Mutating a nanobody against a Paenibacillus L,D-transpeptidase domain

A tyrosine on a helix was the landmark of this site on the L,D-TPase catalytic domain-containing protein from Paenibacillus, with a hydrophobic stretch of loop nearby. The binder was a nanobody, numbered here sequentially along its chain. All structures were models, and every effect on binding was predicted from them, not measured.

Target sequence: MGYHIRVNLNANRTKLGSLKMYNDSGALVFGPVQALGRSEYGYSWSQTDGHTPTGVYSAAISKEPMPQTVKNKRSYGPSKYIIMDPVSGNALIAEQNGRSGLWIHGGDPADTGAPSYPLRPTHGCVRLSNEDQHSLIYVLSTLGGGTGKVTIAEV

Starting nanobody: QVQLQESGGGLEQPGGSLRLSCATSGVFGSVLLKGWYRQAPGKQRELVATFILGRGIKYADFVEGRFTISRDNAKNTVYLQMNGLRPEDTAVYYCHALMTLEGSTVYQNYWGQGTQVTVSS

Here is the predicted structure of the unmutated complex.
Amino acid sequence: MGYHIRVNLNANRTKLGSLKMYNDSGALVFGPVQALGRSEYGYSWSQTDGHTPTGVYSAAISKEPMPQTVKNKRSYGPSKYIIMDPVSGNALIAEQNGRSGLWIHGGDPADTGAPSYPLRPTHGCVRLSNEDQHSLIYVLSTLGGGTGKVTIAEV
Amino acid sequence: QVQLQESGGGLEQPGGSLRLSCATSGVFGSVLLKGWYRQAPGKQRELVATFILGRGIKYADFVEGRFTISRDNAKNTVYLQMNGLRPEDTAVYYCHALMTLEGSTVYQNYWGQGTQVTVSS
């Protein structure tokens, strides 16, 4: 197992949640950082393009960042992403209903020039800021960079 | 408490040079990343250059060899030498570190308050 990422999402998905990462020994090694598991459409976690489903996922780091087109930079940012594969809970039910391609990734903020860096909604992925995603990937490299676990809960 | 403080920003003409400094105060443990980001008006913050523990230095593609990151570990200070300045380099430049506090296993981001660099058009 190499690492455990815990994402605690607000039950009101328009509000920010948090992400933390733990090593094999259960010690905190990164975070908390802000995270958002909000559908831009407001759809239920069980629907395509809905909010991020809670549950347990296995995790792996992408081999490369998304190609740095204008669209992908805006949507995913310049860093590698974390691929989440459902294992149990609502995550697994959502996959059985046809949902796929759920990641943890960066992306540009909603407002340019704003004093804060507001996270934008997705189609169901967990979004971090570009800077927090970059940092998460480098901390992951100190843990061997292999596979791990993501647990997503509402709090 | 760890604090990052930038200095050295200012107004320059195209082709000019500036040297930014970032002093880190306080007691810290492992430093995984330490370097510079920038944010231009109306744009998102972007990496400029960073030291990476055990791997050397990463520069953003837009640097194109014009900027050089360096450090003085005795002073806990990182520098950005900026040559060949262009109007598109106009931005607030932020010092950044991904590091632990002394005695902690937790990596966190630390940011300076920023220093303005303006290159006339």

At the outset, the nanobody's Leu32, Leu33 and Ile52 gathered around that tyrosine, Tyr138, while CDR3 ran along the target's Leu28 to Phe30 loop.

The first design changed leucine 33 to tyrosine, tyrosine 107 to tryptophan and glutamine 108 to threonine, and showed far poorer predicted binding. Leu33 had rested on the target's Tyr138, Tyr107 on Val139, and Gln108 had grazed Gly31. Larger rings may have crowded the helix, but no reliable pose emerged.

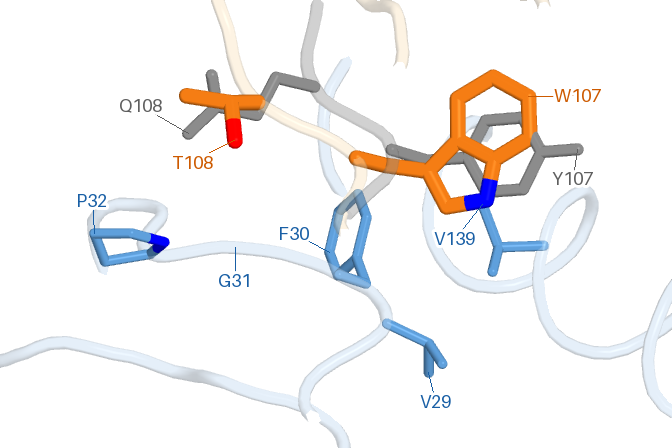
Tyrosine 107 to tryptophan and glutamine 108 to threonine near target Val29, Phe30 and Val139, with old side chains gray, new ones orange and target residues blue. In every panel, a dashed line is a polar contact in that particular model; only those that persist from model to model count as bonds in the text.

With leucine 32 to glutamate, leucine 33 to phenylalanine and leucine 98 to serine, the nanobody was predicted to bind much worse. Leu32 in CDR1 had covered the target's Tyr138, Val139 and Thr142, and Leu98 in CDR3 had lain against Ser135 and Val139. Polar replacements probably suited this greasy surface badly, though the model could not place the variant.

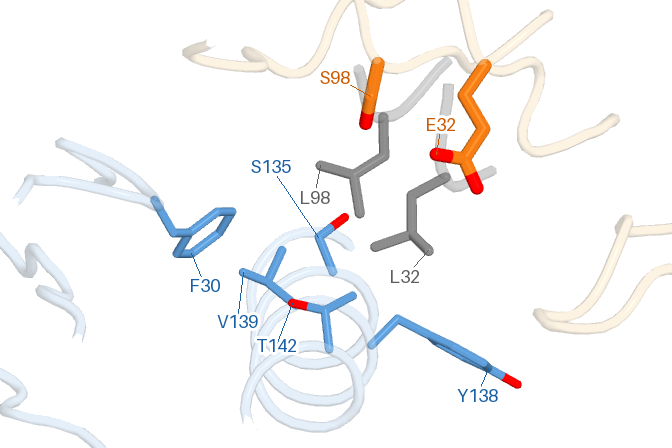
Leucine 32 to glutamate and leucine 98 to serine, overlaid on the earlier pose near target Ser135, Tyr138 and Val139.

The mutant with leucine 53 to lysine and threonine 105 to valine was expected to bind less avidly than the starting design. Position 53 in CDR2 made no lasting contact either way. Valine, lacking a hydroxyl, gave up Thr105's hydrogen bond to the target's Leu28 backbone and only brushed the loop.

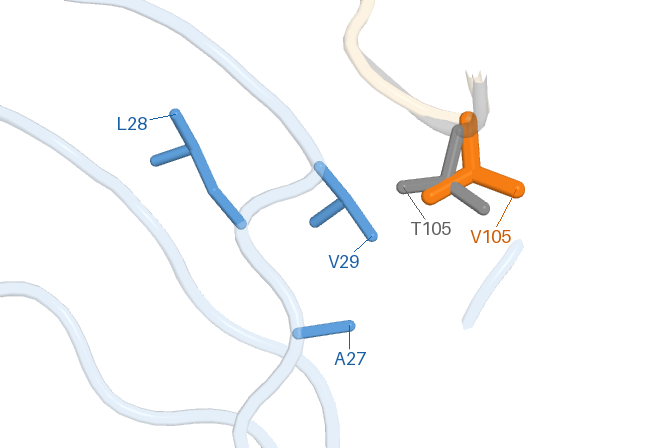
Threonine 105 to valine beside target Ala27, Leu28 and Val29.

Pairing lysine 58 to glutamate with threonine 105 to valine gave better predicted binding, and this became the working design. Lys58 in CDR2 had hardly reached the target's Tyr138, whereas Glu58 hydrogen-bonded to both His134 and Tyr138, good donors for a carboxylate. Val105 behaved as before, so the different outcomes pointed to its partners, Lys53 and Glu58.

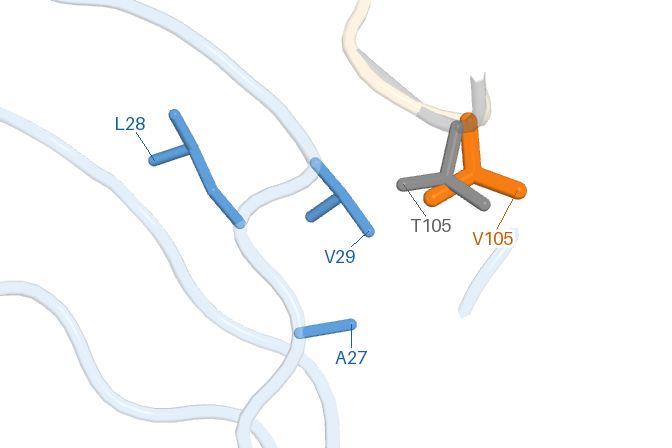
Threonine 105 to valine next to target Ala27, Leu28 and Val29.

For isoleucine 52 to valine with tyrosine 107 to leucine, the prediction was weaker binding. Val52 still met the target's Tyr138, and Leu107 kept the contact with Val139 and the backbone hydrogen bonds to Val29 and Gly31. The nanobody's Glu58 gained packing on Tyr138, but Leu98 left Val139. The smaller side chains may have filled the interface less snugly.

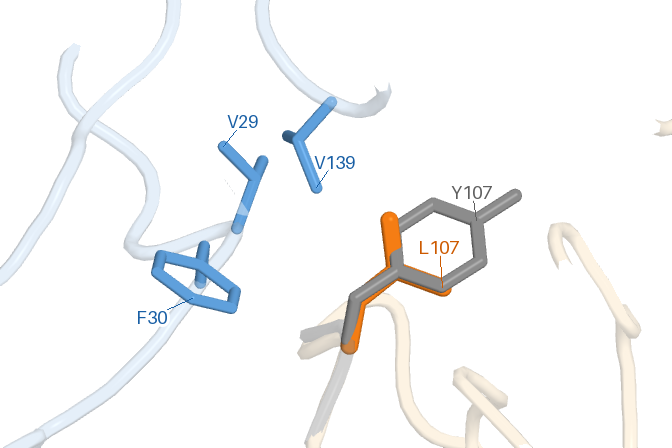
Tyrosine 107 to leucine among target Val29, Phe30 and Val139.

Leucine 32 to asparagine with leucine 98 to isoleucine was expected to bind far less avidly than the working design, and yielded no trustworthy pose. Both leucines had touched the target's Val139. Asparagine brought a polar amide to that surface and isoleucine branched closer to the backbone, so either could have spoiled the fit.

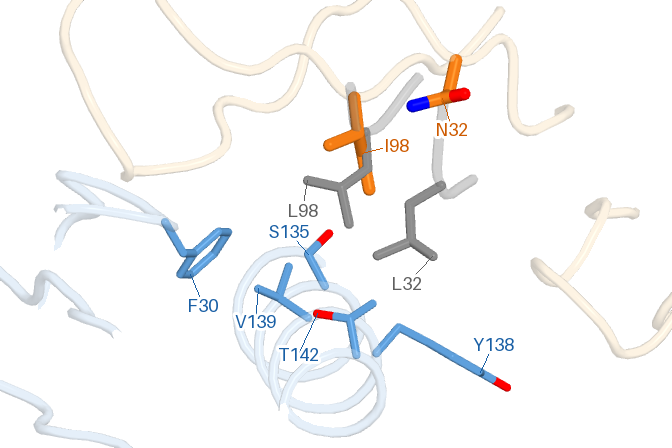
Leucine 98 to isoleucine and leucine 32 to asparagine, overlaid on the earlier pose near target Phe30, Tyr138 and Val139.

The variant with arginine 55 to glutamate and valine 106 to leucine showed better computed binding and became the working design. Position 55 in CDR2 only skimmed the target's Tyr138 with either charge. Val106 had rested on Leu28, but the longer leucine also reached Val29 and Phe30. The nanobody's Val105 settled onto Val29, while Leu98 lost Phe30. Fuller coverage of the hydrophobic loop was the likeliest explanation.

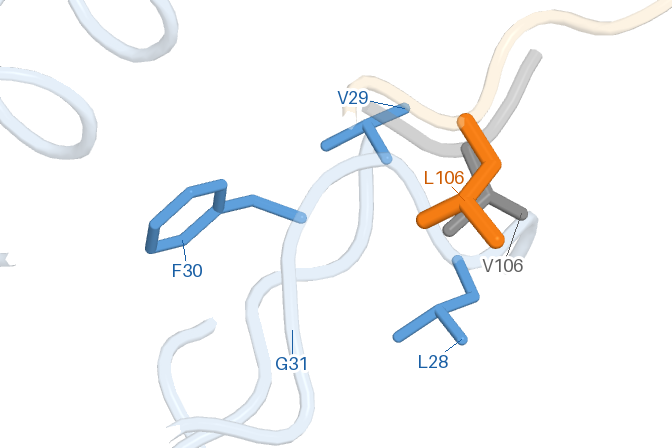
Valine 106 to leucine against target Leu28, Val29 and Phe30.

Glutamate 58 to leucine with tyrosine 107 to phenylalanine was predicted to bind worse. Phe107 preserved the tyrosine's contacts, but Leu58 could not hydrogen-bond to the target's His134. That loss plausibly outweighed a new hydrogen bond from the nanobody's Gln39 to the backbone of target Gly113.

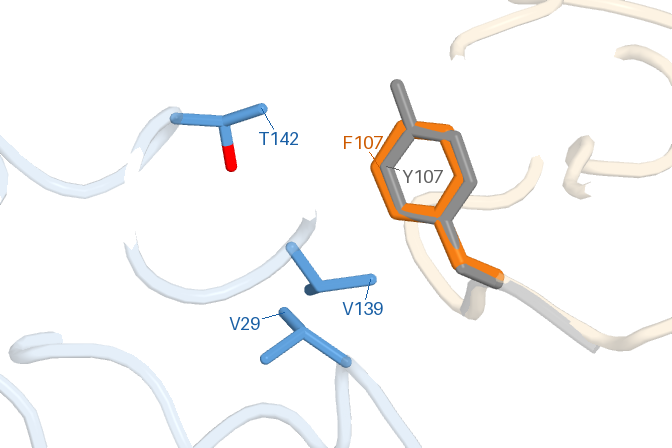
Tyrosine 107 to phenylalanine near target Val29, Val139 and Thr142.

A mutant combining leucine 33 to alanine, methionine 99 to alanine and leucine 106 to valine was expected to bind much less avidly. Ala33 kept the target's Tyr138 but lost His134, Val106 retreated to Leu28 alone, and Val105 slipped off Val29. Position 99 had no stable contact either way. The nanobody's Tyr37 gained a hydrogen bond to His134 and Leu98 reached Tyr138, apparently too little to offset the thinner packing.

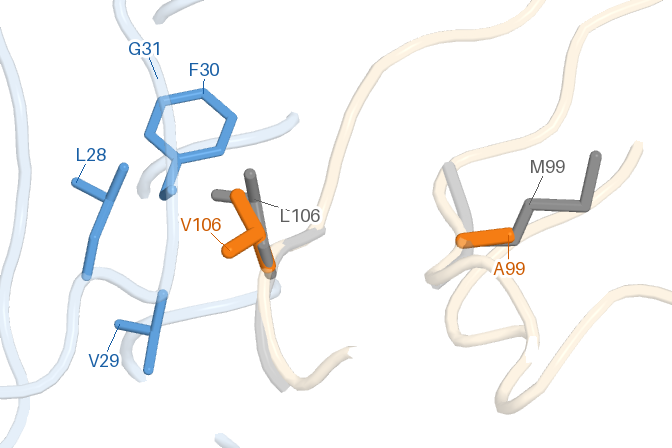
Leucine 106 to valine and methionine 99 to alanine, with target Leu28, Val29 and Phe30.

Isoleucine 52 to methionine with leucine 98 to glutamine gave far poorer predicted binding and no dependable pose. Ile52 had leaned on the target's Tyr138, and Leu98 on Ser135 and Val139. A more flexible chain at the first spot or a polar one at the second may have loosened the fit along the helix.

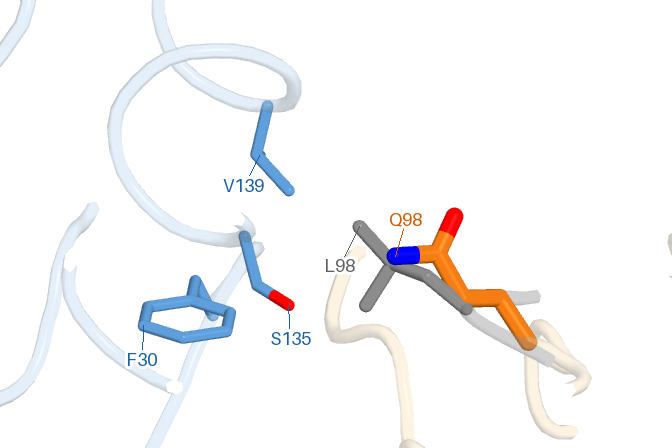
Leucine 98 to glutamine, overlaid on the earlier pose near target Phe30, Ser135 and Val139.

With glutamate 58 to arginine and leucine 98 to proline, the forecast was much weaker binding, and the pose stayed uncertain. Arginine removed the carboxylate that had engaged the target's His134. Proline took away the leucine on Ser135 and Val139 and might have distorted the base of CDR3.

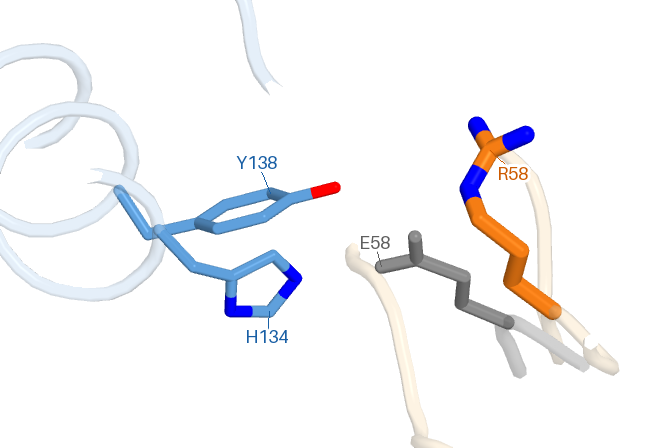
Glutamate 58 to arginine, overlaid on the earlier pose near target His134 and Tyr138.

The mutant with leucine 106 to phenylalanine and tyrosine 107 to serine was expected to bind far less avidly than the working design. No convincing pose was found. Phenylalanine may have been too bulky where leucine had fitted the target's loop, and serine too small to cover Val139.

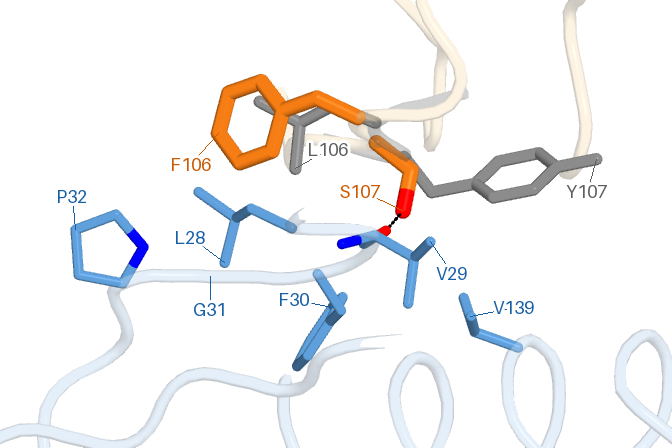
Leucine 106 to phenylalanine and tyrosine 107 to serine near target Leu28, Val29, Phe30 and Val139.

Serine 30 to threonine, glycine 54 to aspartate and asparagine 109 to serine together improved predicted binding and were carried into the working design. Nanobody positions 30 and 54 had no persistent target contact before or after, and Ser109 gave up the asparagine's hydrogen bond to the target's Ser135. The contacts did not explain the gain.

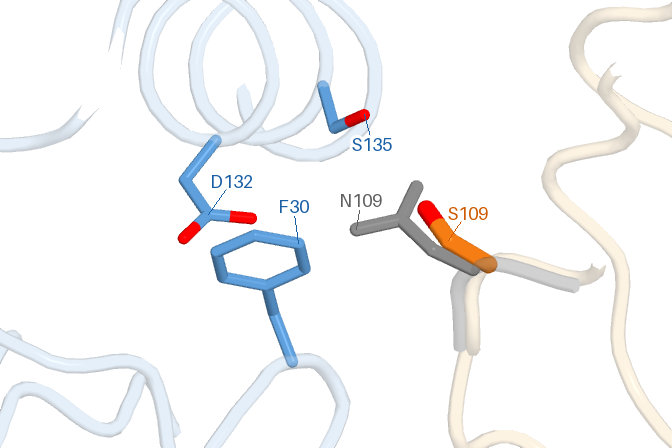
Asparagine 109 to serine near target Phe30, Asp132 and Ser135.

Histidine 96 to glutamine with valine 105 to leucine was predicted to bind about the same, and the working design stood. Position 96 in CDR3 only grazed the target's Ser135 either way. Leu105 traded packing on Val29 for glancing contacts along the loop, suggesting some tolerance at this edge.

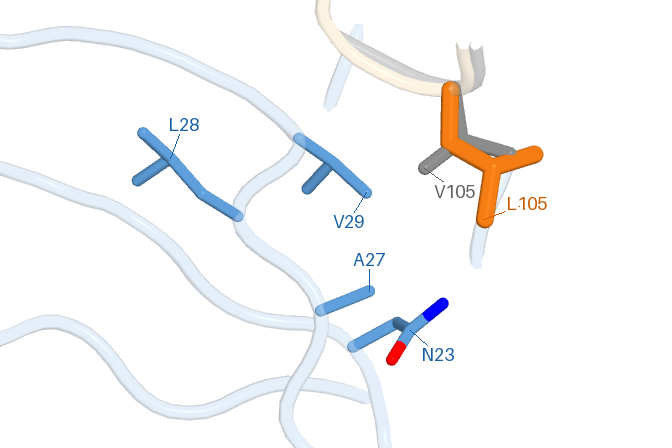
Valine 105 to leucine near target Asn23, Ala27, Leu28 and Val29.

The mutant with leucine 32 to valine and leucine 106 to glutamate was expected to bind much less avidly. Val32 held the target's Tyr138 but lost Val139 and Thr142, and Glu106 kept only Leu28. The pose shifted, and the nanobody's Glu58 lost its hydrogen bond to Tyr138. Shortening one leucine and charging the other probably weakened both hydrophobic patches.

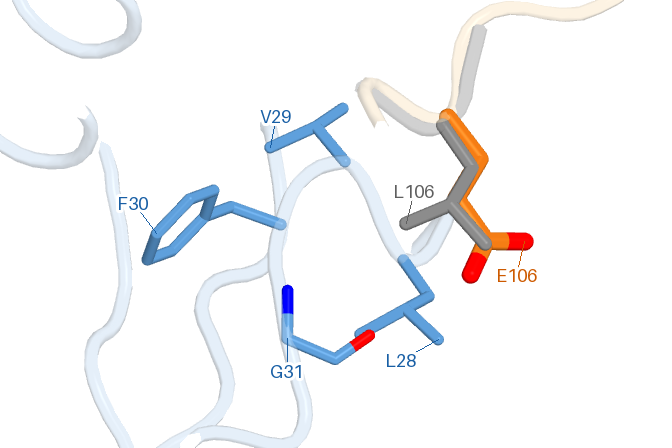
Leucine 106 to glutamate beside target Leu28, Val29 and Phe30.

The best design overall carried Thr30, Asp54, Glu55, Glu58, Val105, Leu106 and Ser109. It was predicted to bind far better than the starting nanobody, with a confidently modelled interface.

Final nanobody: QVQLQESGGGLEQPGGSLRLSCATSGVFGTVLLKGWYRQAPGKQRELVATFILDEGIEYADFVEGRFTISRDNAKNTVYLQMNGLRPEDTAVYYCHALMTLEGSVLYQSYWGQGTQVTVSS

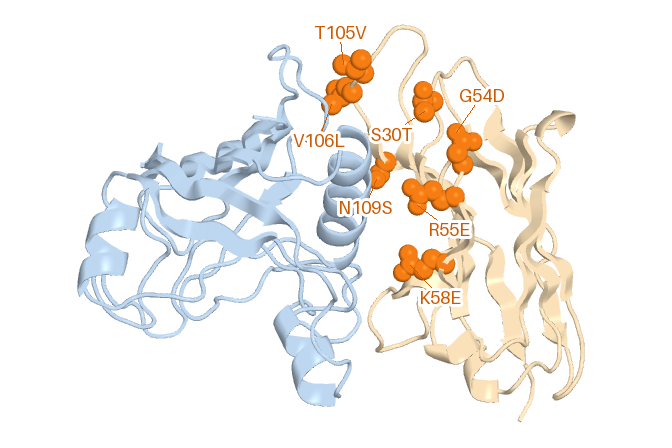
The final complex, with the target pale blue, the nanobody pale orange and the mutated side chains as orange spheres.

Mutations always came in groups, so each preference remained an inference. On the target's helix, the predictions favored aliphatic side chains from the nanobody: Leu32, Leu33 and Ile52 around Tyr138, and Leu98 by Ser135, with Glu58 accepting hydrogen bonds from His134 and Tyr138. On the target's loop, they favored Leu106 across Leu28 to Phe30, and Tyr107 pairing its backbone with Val29 while resting on Val139. Framework residues completed the interface, with Tyr37 and Trp111 on the target's Glu131, Leu47 on His134, and Gln44 and Arg45 on the Asp108 to Pro115 loop.

The predictions argued against polar or shorter side chains at nanobody positions 32 and 106, resizing 33 or 52, and losing the carboxylate at 58. Every design that replaced Leu98 or Tyr107, even conservatively, fared worse.